# Tuning a minibinder against a bacterial TetR-type protein

The binder covers a largely helical surface of a bacterial HTH tetR-type domain-containing protein. It lies along a helix near the target's N-terminus, crosses a patch of proline and leucines, and reaches the end of a later helix, meeting several glutamates on the way. Every structure and outcome here comes from computer prediction, and none has been tested experimentally.

Target sequence: MTTNNLRLEQRREQIIQAALGCFIERGFHQTGMRDIAAAAGVSLGNLYNHFARKEELIAHIASLEAAELQPLLDALAQGPARAALARFAAGYLAWSLTPENLLLGTEILAELTRHPEMAATFASNQRQLCDALAATVRRGQQAGELAAHLQPELTAQLLLDVLEGQALRHALALHPEQAPVEQKLPSLLDQLLGPAR

Starting binder, a 77-residue minibinder: MFRLMRWVEDAVRSDSPDALALTRKFKKVYRNLLARAEAGEGGRILQIPENRAVLKERLAELDEYEREAEEQERRRR

Each round edits the working design, meaning the best binder so far, and is judged against it. Edits always name binder positions.

## Helix 1 and the outer contacts

In round 1, the R3Y+L33Q+R44L+N51L variant is predicted to be a far weaker binder than the working design. The edits remove binder R3's salt bridge to target E68 and the arginine at 44 that hydrogen-bonds to the backbone of target L172. The variant has no reliable placement on the target, so its new contacts are unknown and no single edit can be blamed.

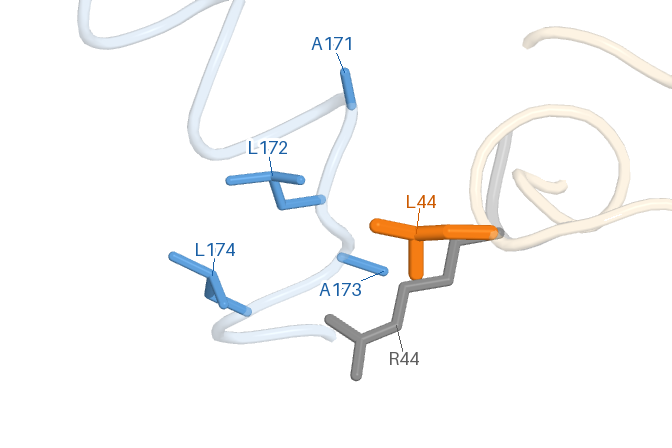
R44L is overlaid on the earlier pose near target A171, L172 and A173, with the old side chain gray, the new one orange and target residues blue. Throughout, dashed lines are the polar contacts of just the one model drawn; the text goes by what most predictions agree on, which may be fewer bonds.

In round 2, the binder carrying R3K+L4I+I45T+L55E underperforms the working design in predicted binding. Binder K3 still lies against target L64 and E68 but loses the salt bridge, while I4 keeps the contact with target L20. Binder T45 hydrogen-bonds to the backbone of target A171, and E55 stays on target P99. Both put polar groups on a greasy patch, where shedding water may cost more than they recover.

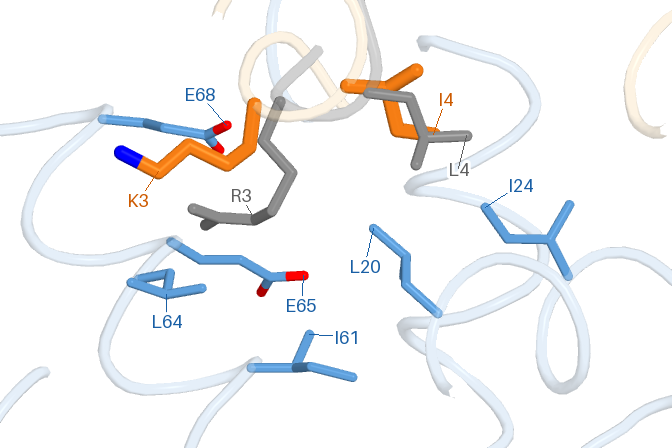
R3K and L4I are shown with target L20, L64 and E68.

In round 3, the computed affinity of L4V+R58Y is about the same as the working design's, and the edits are not kept. The shorter binder V4 only grazes target L20. Binder Y58 gives up arginine's salt bridge to target E100 but rests against target T98 and P99, so new packing may offset the losses.

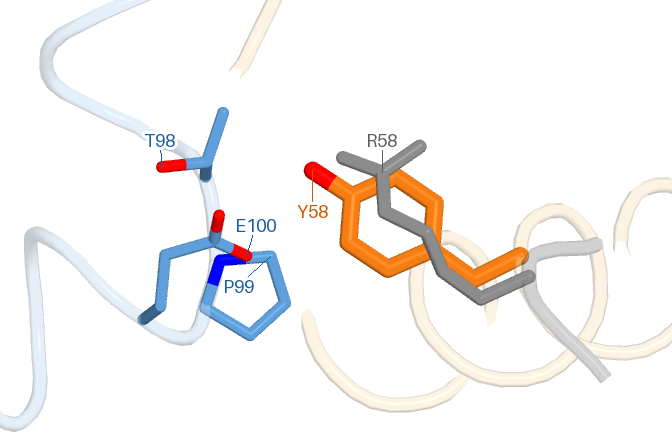
R58Y is shown with target T98, P99 and E100.

## Along the target's N-terminal helix

With F26Y+R58M in place in round 4, the binder is predicted to fall far short of the working design, with no dependable pose. Binder F26, which lies on target Q17, gains a hydroxyl, and the salt bridge to target E100 goes. Losing that bridge was tolerable in round 3, which casts suspicion on Y26, although methionine may simply compensate less well than tyrosine at 58.

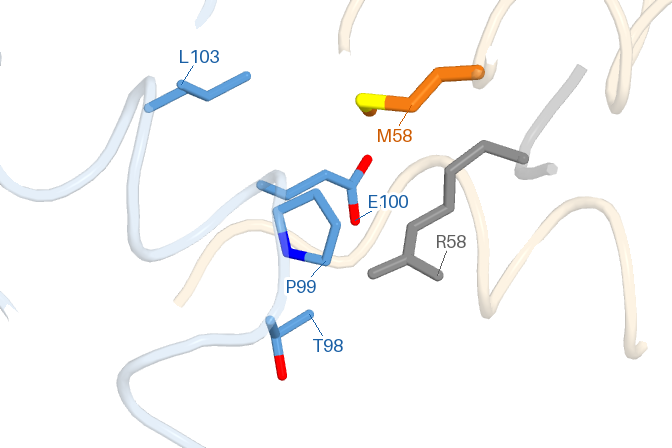
R58M is shown with target T98, P99, E100 and L103.

Round 5's F2R+L22D variant is modelled as a much weaker binder than the working design. Binder F2 nestles among target L20, I24, E100, N101 and L104, and binder L22 covers target Q17. The variant finds no convincing position, plausibly because both hydrophobic contacts now carry charges that prefer water.

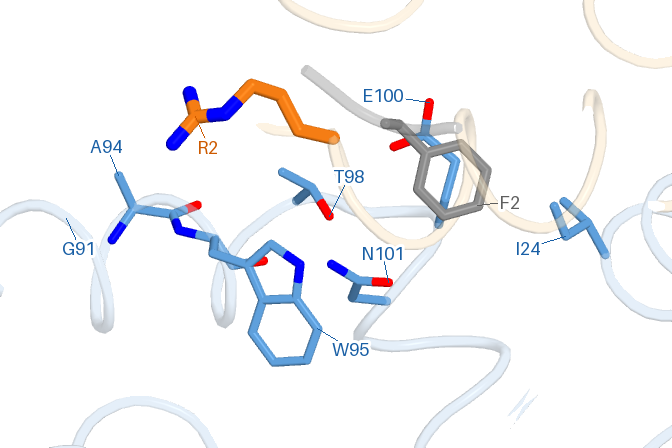
F2R is overlaid on the earlier pose near target I24, E100 and N101.

In round 6, the binder carrying L4V+V29S+L33Y+I45V falls far below the working design in predicted binding. Binder V29 sits on target G21, where the missing side chain lets a neighbor approach closely. Serine makes that position polar, tyrosine adds bulk near target I24 and E25, and two other side chains shorten. Without a trustworthy pose, these effects cannot be separated.

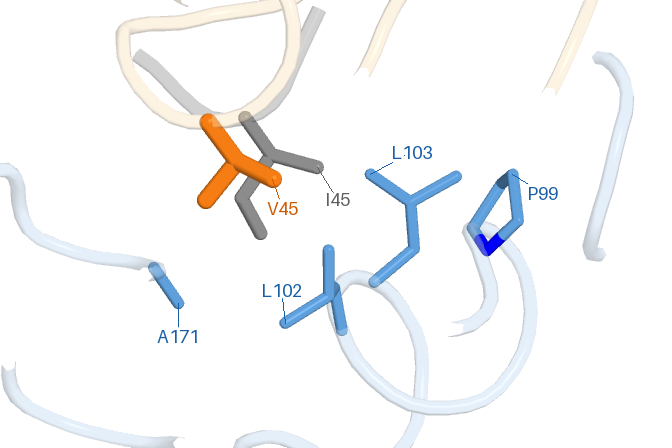
I45V is shown with target P99, L102, L103 and A171.

In round 7, the predicted affinity of W7Y+V29M+N32H+R58H is far lower than the working design's. Binder W7 spans target I16, Q17 and L20 and hydrogen-bonds to target E13, a reach that tyrosine may not match. The other edits replace the binder's partners for target G21, E25 and E100, and again no reliable pose emerges.

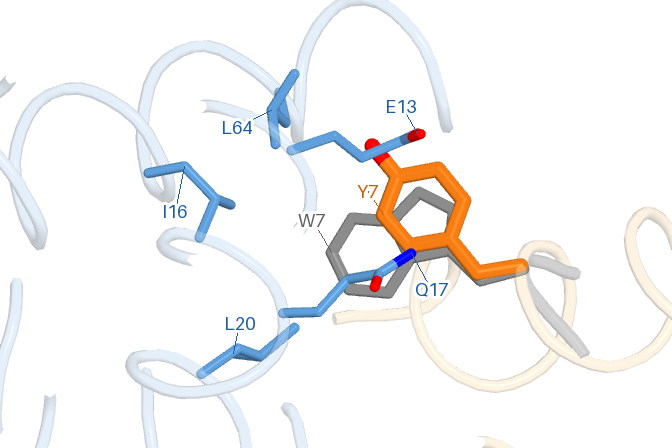
W7Y is overlaid on the earlier pose near target E13, I16, Q17 and L20.

With F2L+L22I+N32G in round 8, the binder greatly underperforms the working design in the prediction. Binder L2 leaves the phenylalanine's site and merely brushes target E68, which loses its salt bridge to binder R3. Binder I22 hardly reaches target Q17, and G32 loses the hydrogen bond to target E25. Positions 2 and 22 remain hydrophobic, so shape seems to matter too.

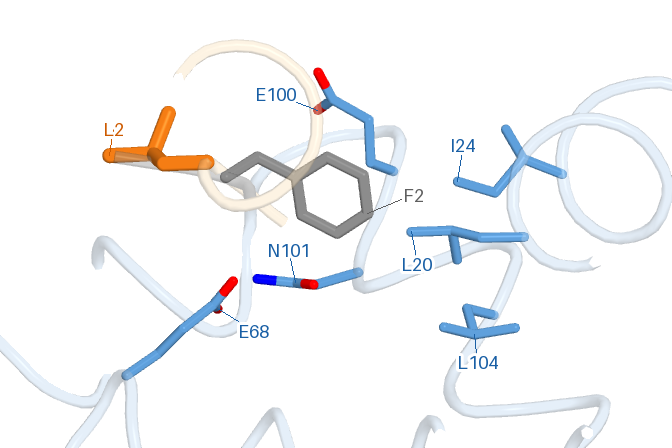
F2L is shown with target L20, I24, E68, E100 and N101.

Round 9's F2Q+L22N+N51G variant is expected to bind far more weakly than the working design and cannot be placed reliably. Polar amides replace two hydrophobic contacts, while glycine removes the side chain resting on target P99 and may loosen binder helix 3.

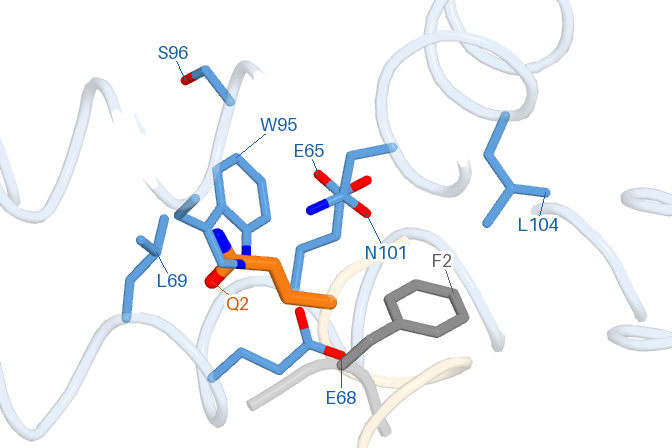
F2Q is overlaid on the earlier pose near target E68, W95, N101 and L104.

## The binder's loop and helix 2

In round 10, the binder carrying R44A+I45V outperforms the working design in predicted binding and takes its place. Binder A44 gives up the hydrogen bond to target L172 and only skims that region. Binder V45 keeps target L102, L103 and A171 and adds P99. Smaller side chains may let the loop settle more snugly, though neither edit is tested alone. I45V also appeared in round 6, a reminder that a losing combination says little about each member.

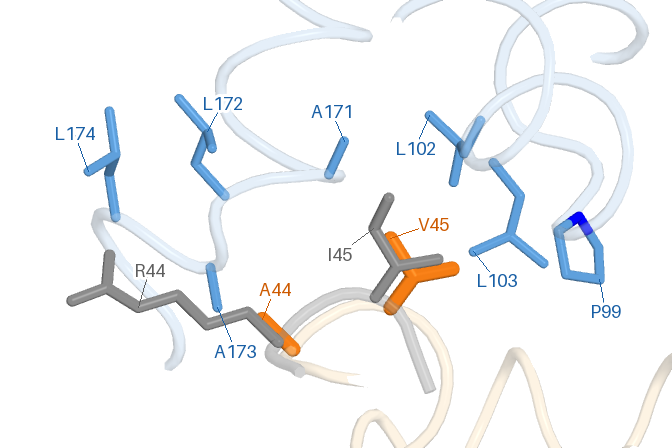
I45V and R44A are shown with target P99, L102, L103, A171 and L172.

In round 11, the modelled affinity of F26L+V29A+L33Q+L55Q is lower than the new working design's. Binder L26 loses target Q17, and A29 contacts target E25 instead of G21. Binder Q33 gains a hydrogen bond to the backbone of target I24, and Q55 stays on target P99, but binder W7 comes off target L20. The new bond apparently cannot repay the lost packing.

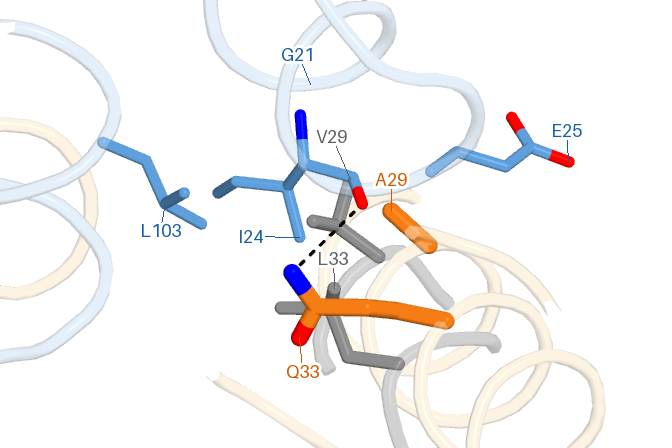
L33Q and V29A are shown with target G21, I24, E25 and L103.

## Around target E68 and Q17

With R3Q+F26S in round 12, the binder is predicted to trail the working design by a wide margin. Binder Q3 hydrogen-bonds to target E68 but cannot form a salt bridge, and S26 trades packing on target Q17 for a hydrogen bond. The pose shifts, pulling binder F2 off target I24 and N101, and binder W7 off target L20.

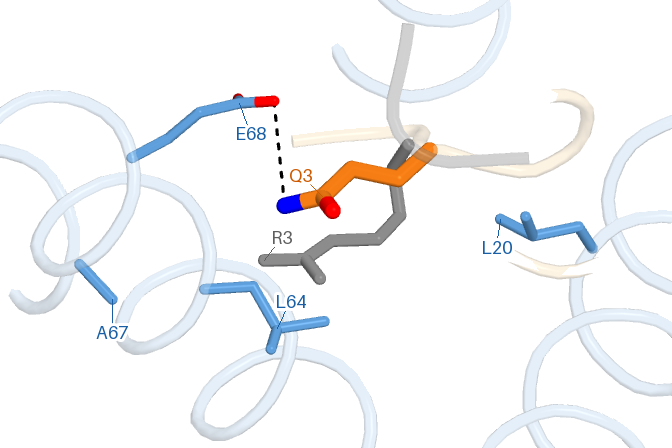
R3Q is shown with target L20, L64 and E68.

Round 13's R3V+L22S variant is also computed to be a far weaker binder than the working design. Binder V3 touches target E68 without pairing with its charge, S22 hydrogen-bonds to target Q17, and binder F2 loses target L20, I24 and E100. Both rounds suggest that arginine helps hold the binder's N-terminus in place and that Q17 is better covered than hydrogen-bonded, but the two effects are entangled.

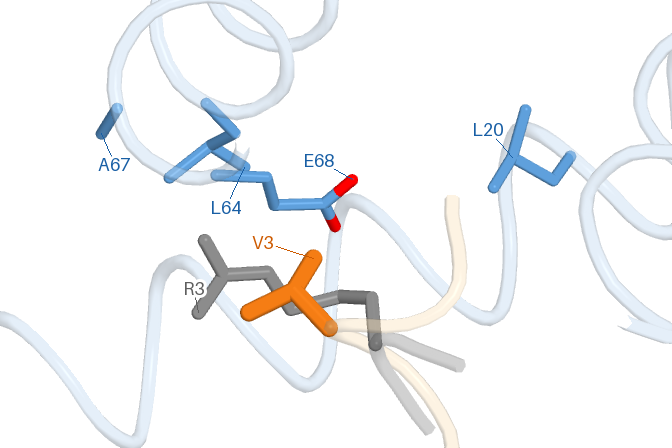
R3V is shown with target L20, L64 and E68.

## Target H170 and the P99 patch

In round 14, the binder carrying L4I+R36K+I48Q beats the working design in predicted binding and is carried forward. Binder I4 still meets target L20, and K36 preserves the hydrogen bond to the backbone of target E25. Binder Q48 replaces plain packing on target H170 with hydrogen bonding. An amide suits histidine, making this the likeliest source of the gain, which comes even though binder F2 loses target L20.

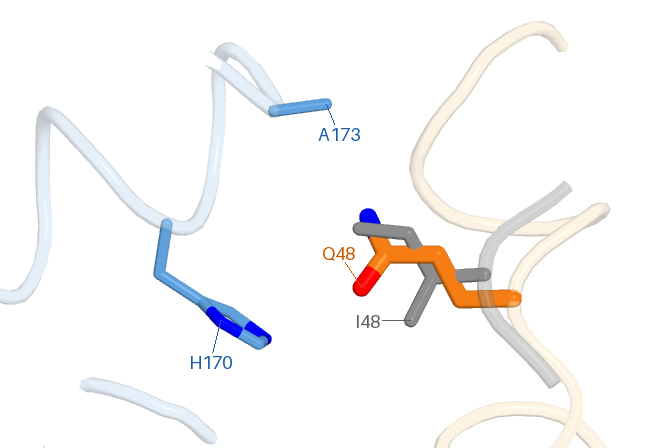
I48Q is shown with target H170 and A173.

In round 15, the expected affinity of F2E+Y30F+N32E is far below the working design's, and the pose is unreliable. Binder F30 lacks the hydroxyl that bonds to target E100, while the new glutamates replace residues touching target E100 and E25. Repulsion between like charges is a reasonable explanation.

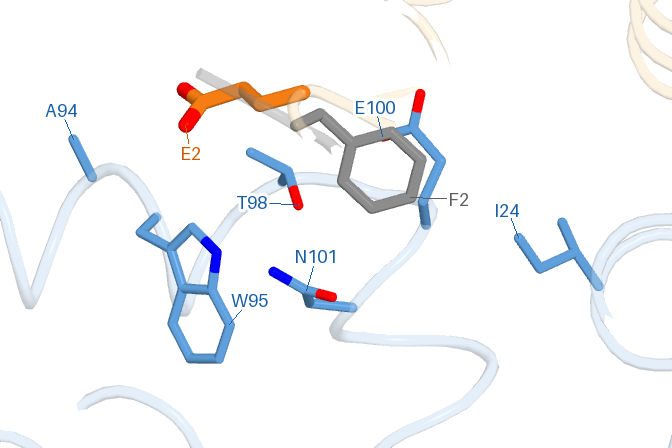
F2E is overlaid on the earlier pose near target I24, T98, E100 and N101.

With K25Q+N51V+V54T+L55F in round 16, the binder is predicted to outperform the working design and replaces it. Binder Q25 loses lysine's hydrogen bond to the backbone of target A39, while V51 and T54 both stay on target P99. Binder F55 extends from P99 to target E100 and L103, and binder R6 gains a salt bridge to target E68. The ring's broader coverage probably helps, though the credit belongs to the set.

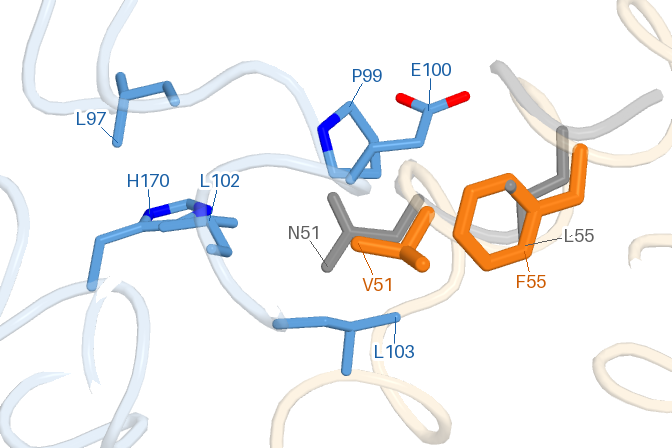
L55F and N51V are shown with target P99, E100, L102 and L103.

Round 17's L22S+V29Y+K36Y+Q48N variant is predicted to bind much more weakly than the working design, with no credible pose. Serine strips hydrophobic cover from target Q17, and a tyrosine at 29 may crowd target G21. Binder Y36 and the shorter N48 may also miss the hydrogen bonds to target E25 and H170.

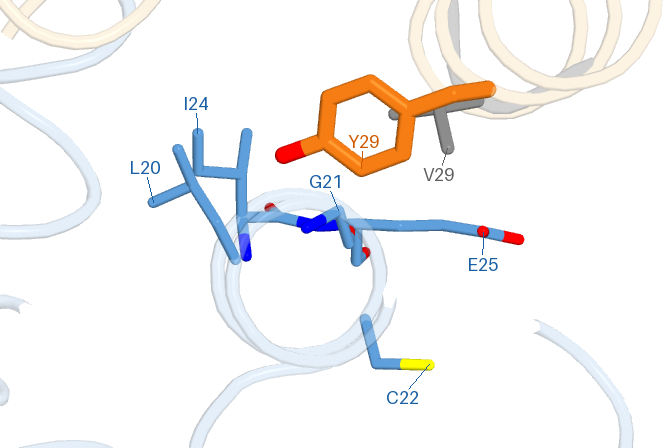
V29Y is overlaid on the earlier pose near target G21, I24 and E25.

## The whole interface

The best design is the one from round 16, carrying L4I+K25Q+R36K+R44A+I45V+I48Q+N51V+V54T+L55F. It has a confidently modelled interface and is predicted to bind far better than the starting design.

Final sequence: MFRIMRWVEDAVRSDSPDALALTRQFKKVYRNLLAKAEAGEGGAVLQQPEVRATFKERLAELDEYEREAEEQERRRR

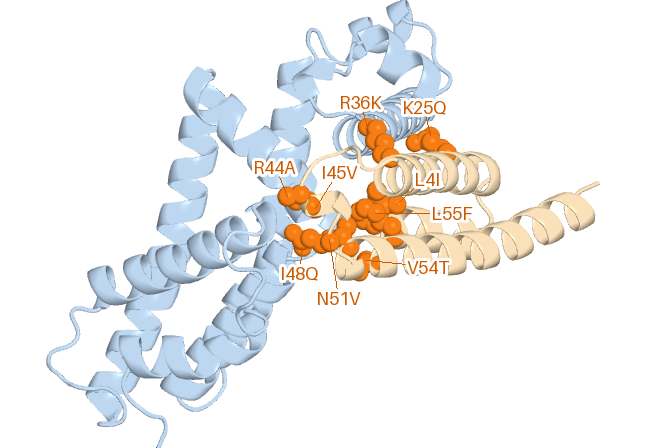
The final complex is shown with the target pale blue, the binder pale orange and side chains that differ from the start as orange spheres.

The predictions favor keeping the binder's hydrophobic contacts: F2 among target I24, E100 and N101, I4 and W7 on target L20, L22 and F26 over target Q17, and a compact V29 against target G21. On the target's P99, L102 and L103 patch, they favor valines at binder positions 45 and 51 and an aromatic ring at 55, with a small residue at nearby 44.

Favored polar pairings are binder R3 with target E68, binder Y30 with target E100, binder N32 and K36 with target E25, and binder Q48 with target H170. The hydrogen bonds from binder positions 25 and 44 appear dispensable. Because edits always came in groups, each preference is an inference. On that footing, the predictions argue against replacing F2 or R3, placing acids beside the target's glutamates, adding bulk over target G21, or trading the packing on target Q17 for a serine's hydrogen bond.